User: The target is the DUF386 domain-containing protein from Macrococcus canis.

Target sequence: MLLMEYKNSKLQSDINNPVINKIIDYINEKSLDNVGQGIHTINDNFYYNVIEMNTTIAENREWESHKEFYDVHLILEGSERIQFNYLSNMNLEEYDAKNDWQKMNGNFKFDFILEEGDLLLLEPNDAHKTGIIINAPAPIRKVVFKVHI

Starting minibinder: SKEEALRRLKEFLKQAVEGLPEAEDPEEYLEEKFTEAIEFRDKNGLTRKEEYEAFAEVARELFPELSDEEVEAVADAYMEGLQIHERLTFR

A model of the two together, with the target as the first chain:
Amino acid sequence: MLLMEYKNSKLQSDINNPVINKIIDYINEKSLDNVGQGIHTINDNFYYNVIEMNTTIAENREWESHKEFYDVHLILEGSERIQFNYLSNMNLEEYDAKNDWQKMNGNFKFDFILEEGDLLLLEPNDAHKTGIIINAPAPIRKVVFKVHI
Amino acid sequence: SKEEALRRLKEFLKQAVEGLPEAEDPEEYLEEKFTEAIEFRDKNGLTRKEEYEAFAEVARELFPELSDEEVEAVADAYMEGLQIHERLTFR
């Protein structure tokens, strides 16, 4: 996983990562200010989902990882708590190949807050649970980019 | 209050079940009602367990002829549909 800071509409990266650079280039060219909720397909290997939701207790959220796509998470409005663990520490359930969803259960290793100005890259071995409250339920608007491995 | 939130959830669920036979597009209707139910649950700090139990109570009220086993089956089906919709919409 990579958690990094970016500071303005001309996003900057101290890390030369091709997936991160692809996301930064896309955002700088297309802007996300007015994108609508739902899936936006760029091509077979690159798409994103704009999500409007309320954060909730961890019990209501599901653990996940992905085998075929990198995730890049970006907050547009609000903040969320994310729980993380290594996939090897999790109790794996059935893999949904149609949707590229590795289902699992287990405890988190650590958690952190994702907010505006953060980029989060998640790889196949990064088990994550997203959309969790900071202190109380709150609205968020976020983008999850999918980049085919 | 949690008690008031649960009462309002049950009222929403009753209306949603009663409206399904009148829907022009049942699939679209269910997707809309699942979205509204998830948003209500999360905004009010309710759990999946509380949502299951609220639906089971509504099912017993609307369909008193159902056995306990039949109520559990319809509540399980509701929760499964809700979870699939949530995965497609809010992840």
């Amino acid at each position: 996983m990579l958690l990094m800071e970016y500071k303005n509409s001309k996003l900057q990266s101290d890390i030369n990562n091709p997936v991160i650079n692809k996301i930064i280039d896309y955002i700088n060219e297309k802007s996300l200010d007015n994108v609508g909720q739902g899936i936006h397909t760029i091509n077979d290997n690159f798409y994103y989902n704009v999500i409007e939701m309320n954060t909730t207790i961890a019990e209501n959220r599901e653990w996940e990882s992905h085998k075929e796509f990198y995730d890049v998470h970006l907050i547009l409005e609000g903040s969320e708590r994310i729980q993380f663990n290594y996939l090897s520490n999790m109790n794996l359930e059935e893999y949904d190949a149609k949707n590229d969803w590795q289902k699992m259960n287990g405890n988190f290793k650590f958690d952190f807050i994702l907010e505006e100005g953060d980029l989060l890259l998640l790889e196949p071995n990064d088990a994550h649970k997203t959309g969790i409250i900071i202190n109380a339920p709150a609205p968020i608007r976020k983008v999850v980019f999918k980049v085919h491995i | 209050s949690k008690e008031e939130a649960l009462r309002r959830l049950k009222e929403f669920l009753k209306q949603a079940v009663e409206g399904l036979p009148e829907a022009e597009d049942p699939e679209e209707y269910l997707e809309e009602k699942f979205t509204e139910a998830i948003e209500f649950r999360d905004k009010n700090g309710l759990t999946r367990k509380e949502e299951y139990e609220a639906f089971a109570e509504v099912a017993r009220e609307l369909f008193p002829e159902l056995s306990d086993e039949e109520v559990e089956a319809v509540a399980d089906a509701y929760m499964e549909g809700l979870q699939i919709h949530e995965r497609l919409t809010f992840r």

All structures and binding effects here are computed predictions, not laboratory measurements.

The binder's Q83 grazes target E62. Is the Q83K variant a stronger binder?

Advisor: Yes, it is predicted to be stronger, and becomes the reference for the next swap. K83, in helix 4, still only grazes E62, but its positive charge may suit that acidic neighbour.

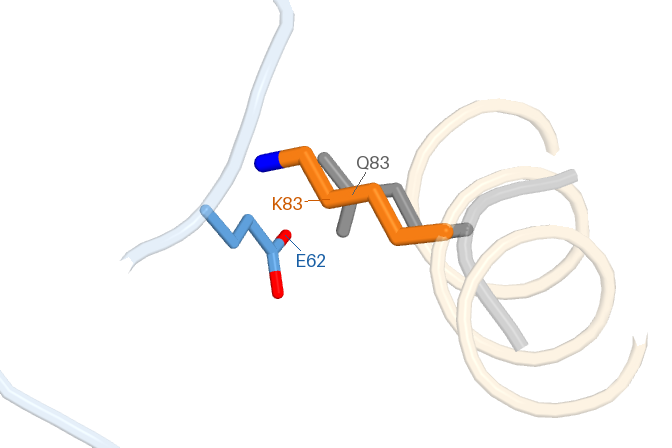
Q83K beside target E62, with the old side chain gray, the new one orange and target residues blue. Dashes in these pictures mark polar contacts in a single prediction; the text goes by what most predictions agree on, which may be fewer bonds.

User: Binder R48 and R87 both form salt bridges with target E62, and touch target N60 and W101 respectively. How does R48K with R87Y affect binding strength?

Advisor: Predicted strength falls sharply. No reliable pose emerges, though losing both arginines beside E62 is a plausible cause.

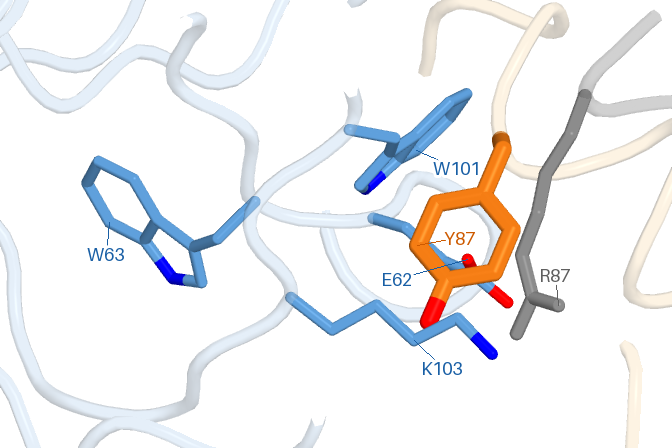
R87Y, overlaid on the reference pose, near target E62, W101 and K103.

User: Binder K43 brushes target N54 and P137, while E86 pairs with target R61. Does K43R with E86R compromise recognition?

Advisor: Yes, modelled recognition suffers badly. The binder cannot be placed confidently; R86 may repel R61 where glutamate attracted it.

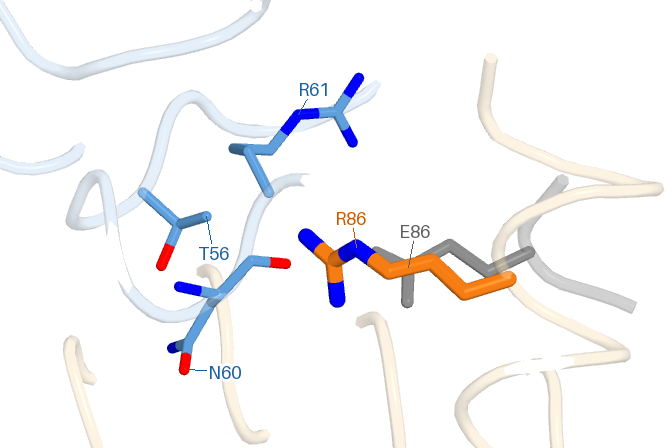
E86R near target T56, N60 and R61.

User: Binder E39 and L88 skim target N54 and N99 respectively. R91 contacts target N49, N99 and W101 and forms a salt bridge with E64. Do E39D, L88K and R91S weaken or strengthen binding?

Advisor: They strengthen predicted binding, and all three join the reference. D39 hydrogen-bonds to N54, K88 grazes N49, and S91 makes only light contacts. The new bond, or relief of repulsion between R91 and target K146, may outweigh the lost bridge.

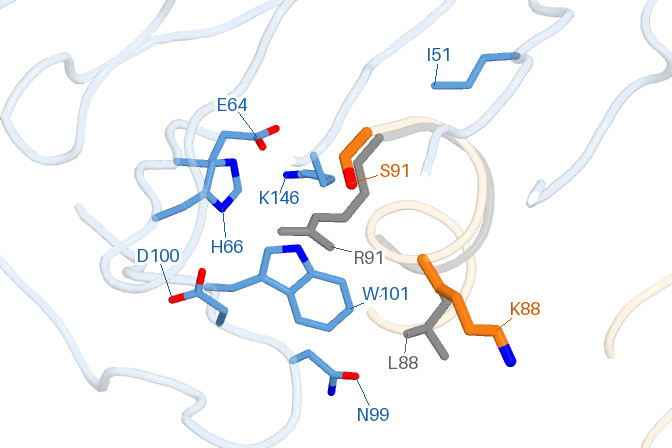
R91S and L88K near target E64, N99, W101 and K146.

User: Binder loop residue G45 just reaches target P137. Would G45Y make the complex more or less stable?

Advisor: Much less stable, by prediction. Y45 rests against target A136 and P137, but binder D42, T47 and R87 lose contacts with target N60, I57 and E62 respectively. Replacing the flexible glycine probably shifts how the binder sits.

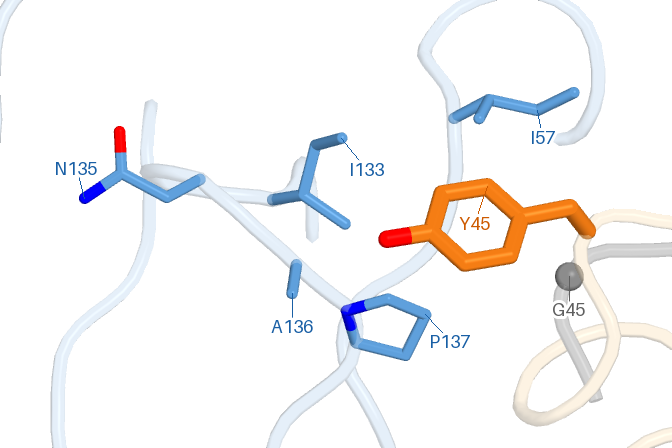
G45Y near target I57, A136 and P137.

User: Binder K43 lies lightly against target N54, and L46's backbone hydrogen-bonds to target N60. Would K43L with L46Y count as affinity-maturing?

Advisor: No, computed affinity erodes severely. L43 packs against N54 and Y46 keeps the backbone bond, but binder D42 loses side-chain hydrogen bonds to target T56 and N60, and T47 leaves target I57. A new backbone bond between D42 and T56 apparently cannot compensate.

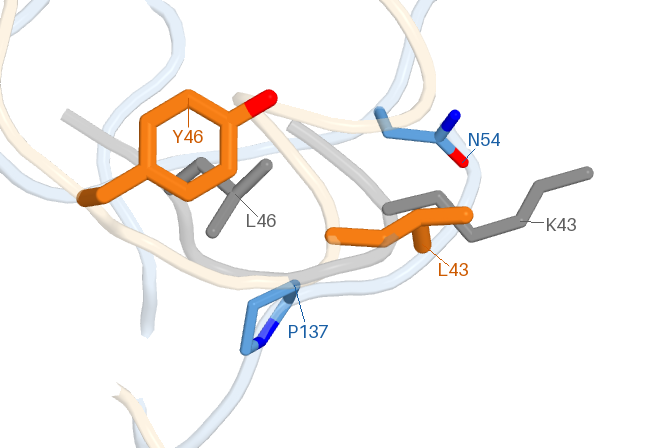
K43L and L46Y with target N54 and P137.

User: Unlike K43, binder F63 has no consistent target contact. Is the K43E, F63Y variant a stronger binder?

Advisor: No, it is predicted to be weaker. Contacts at both positions are unchanged, so they explain little, although binder D42 again loses its bond to target N60.

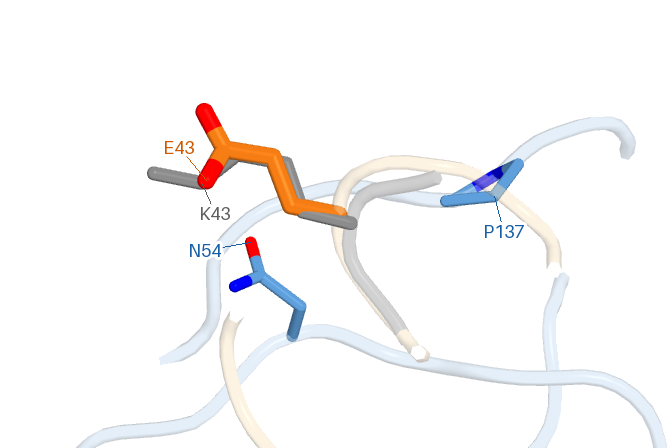
K43E near target N54 and P137.

User: Binder D39 hydrogen-bonds to target N54. What is the impact of D39N on binding strength?

Advisor: Predicted strength is essentially unaffected, and the reference keeps D39. N39 loses the bond while binder D42 settles against N54, suggesting that bond is dispensable.

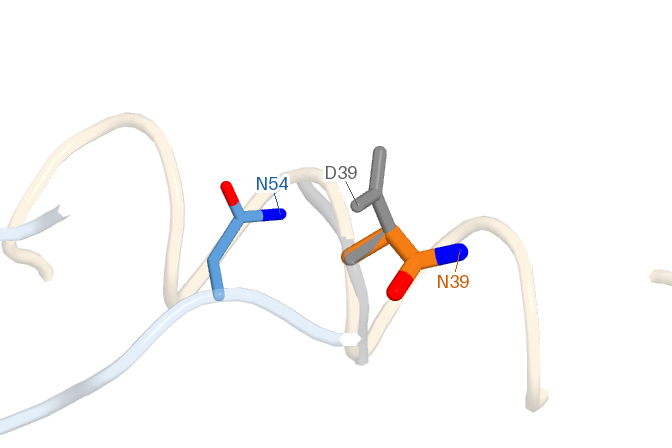
D39N beside target N54.

User: Binder D42 bonds to target T56 and N60, R48 to N60 and E62, and E86 to R61. Do D42Y, R48H and E86S compromise recognition?

Advisor: Yes, predicted recognition is heavily compromised, with no dependable pose. Removing polar anchors from three helices at once probably costs too much, though their shares cannot be separated.

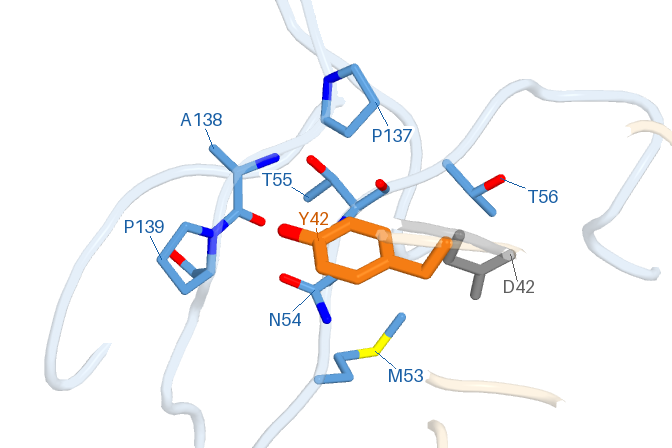
D42Y, overlaid on the reference pose, near target N54, T56 and P137.

User: Binder R48 holds target N60 and E62, while T89 skims target N49 and I51. Does R48L with T89Y weaken or strengthen binding?

Advisor: It strengthens modelled binding, and this design becomes the reference. L48 gives up the E62 bridge but keeps its packing and backbone bond with N60; Y89 touches the target only lightly. Binder K83 now packs against E62, and K88 gains a backbone bond to N49. Other contacts lapse, so the gain may reflect a better overall fit.

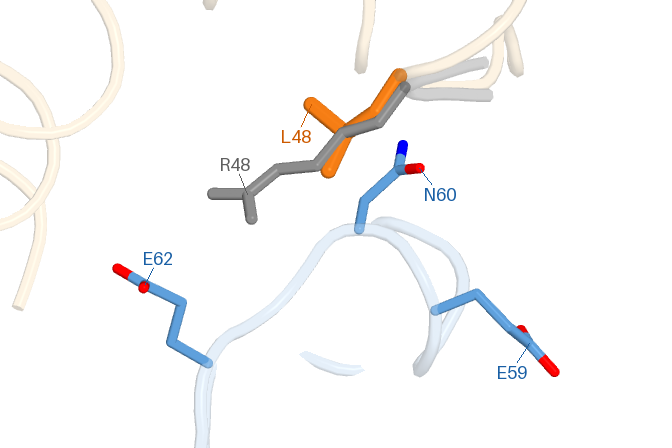
R48L near target E59, N60 and E62.

User: Binder D39 now grazes target E52, M53 and N54, L48 sits against N60, and K88 contacts target I39 and N49. Would D39Y, L48M and K88I make the complex more or less stable?

Advisor: Less stable, in the prediction. Y39 adds hydrogen bonds to target Q37 and E52, and M48 retains N60. However, I88 loses the I39 packing and binder K83 loosens from target E62, which may outweigh the additions.

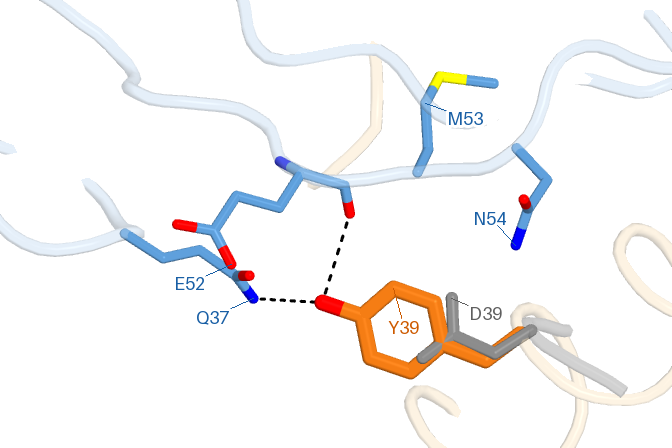
D39Y near target Q37, E52, M53 and N54.

User: Binder K43 brushes target N54 and P137, and L48 leans on target N60. Would K43Y with L48G mature affinity?

Advisor: No, expected affinity drops steeply. Y43 remains peripheral, while G48 keeps the backbone bond but loses the packing. Glycine may also destabilize helix 3.

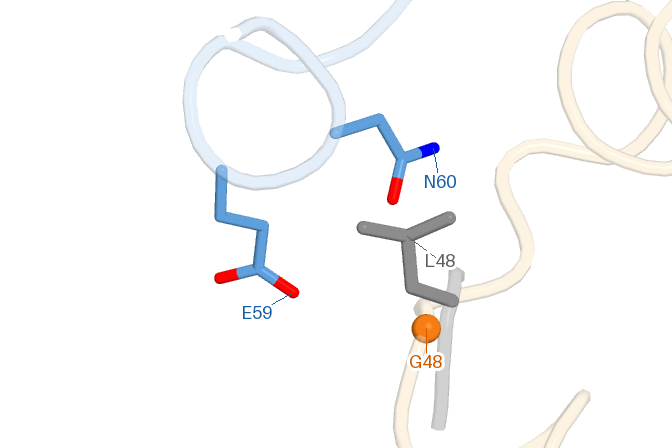
L48G near target E59 and N60.

User: Binder L48 and K83 pack against target N60 and E62 respectively. Is the L48F, K83H variant a stronger binder?

Advisor: No, it is predicted to be far weaker. F48 adds contact with target E59, but H83 scarcely reaches E62. The lost positive charge, the bulkier ring at 48, or both could be responsible.

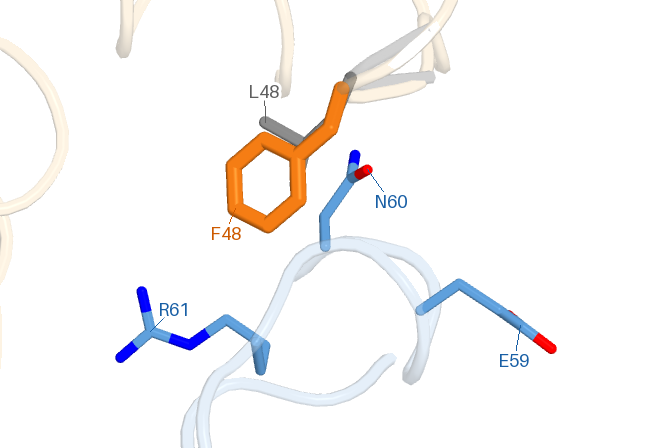
L48F near target E59, N60 and R61.

User: Binder D42 nestles against target N54 and T56, hydrogen-bonding to T56. What does D42E do to binding strength?

Advisor: Computed strength decreases greatly. E42 leaves T56, contacting target M53 and bonding to N54's backbone instead. Since the charge is unchanged, aspartate's shorter reach is probably what suits this site.

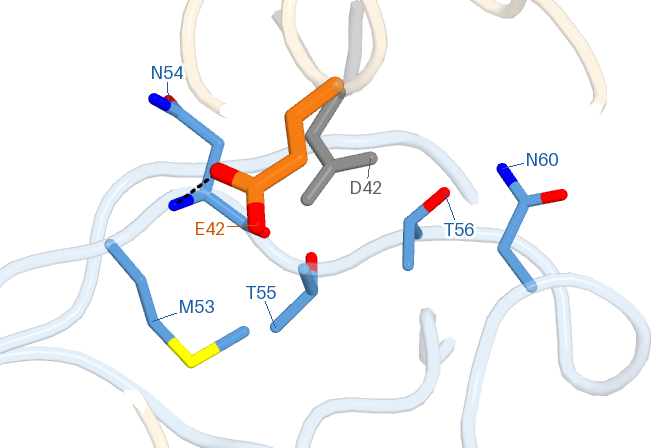
D42E near target M53, N54 and T56.

User: Binder K43 grazes target N54 and P137, Y89 skims target I39, N49 and I51, and S91 rests on target W101. Do K43N, Y89V and S91V compromise recognition?

Advisor: Yes, modelled recognition is much poorer. V91 gains a backbone bond to N49 while binder K88 loses its own. The binder's tail may shift unfavorably, but the contacts don't explain so large a drop.

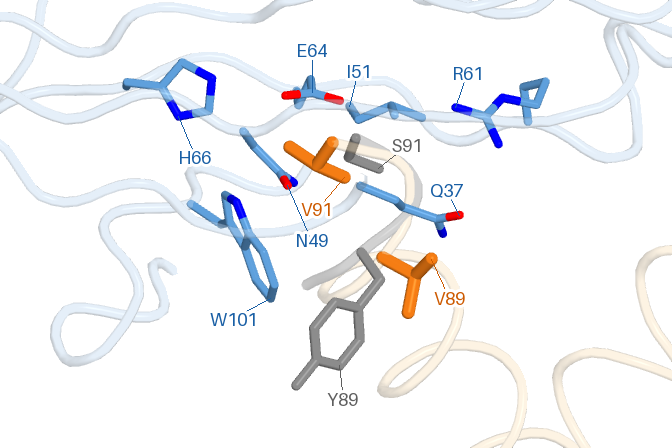
S91V and Y89V near target N49, I51, E64 and W101.

User: Binder R41 just reaches target N60, and Y89 lies near target I39, N49 and I51. Does R41I with Y89E weaken or strengthen binding?

Advisor: It greatly weakens predicted binding, leaving no trustworthy pose. A charged glutamate may be poorly suited beside those isoleucines, though R41I could also contribute.

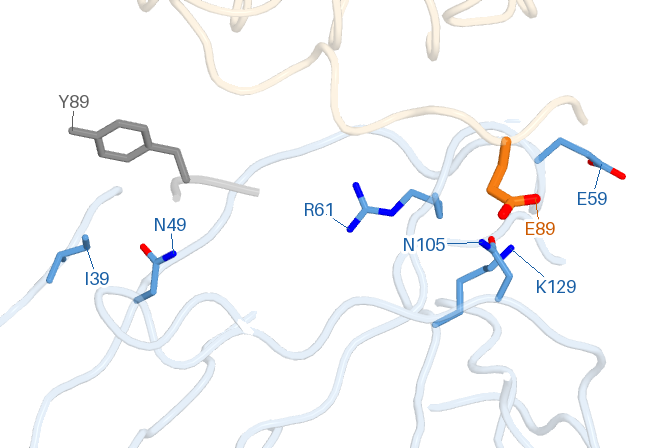
Y89E, overlaid on the reference pose, near target I39, N49 and R61.

User: Which design is best overall, and what does this target want?

Advisor: The best carries E39D, R48L, Q83K, L88K, T89Y and R91S, and is predicted to bind far better than the start, with a confidently modelled interface.

Final sequence: SKEEALRRLKEFLKQAVEGLPEAEDPEEYLEEKFTEAIDFRDKNGLTLKEEYEAFAEVARELFPELSDEEVEAVADAYMEGLKIHERKYFS

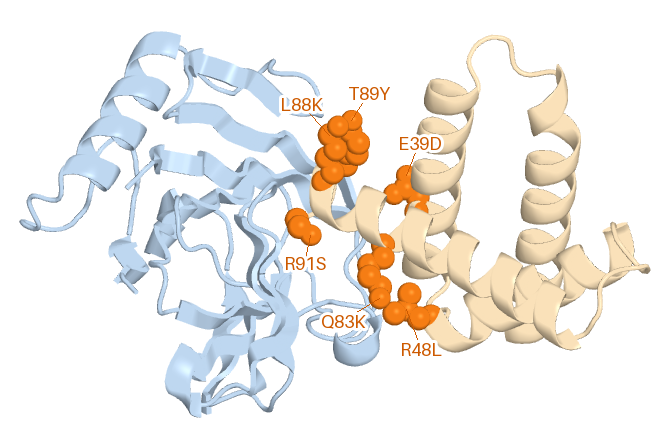
The final complex, with the target pale blue, the binder pale orange and side chains that differ from the start as orange spheres.

The predictions favor a binder that holds the target's T56 to E62 stretch: a short aspartate at 42 for T56, backbone bonds from 46 and 48 to N60, glutamate at 86 for R61, and positive side chains at 83 and 87 for E62. Single swaps support D42 and K83 most directly. Near the binder's end, K88 meets target I39 and N49, F90 meets M53 and R61, and R87 and a small S91 meet W101. Leucine at 48 and tyrosine at 89 are favored as a pair.

The predictions disfavor lengthening D42 or putting a bulky ring at G45. Less certainly, because the swaps come in combinations, they disfavor glycine or rings at 48, charge reversal at 86, an acid at 89, and replacing K43. Extra contacts are a poor trade when they displace existing anchors.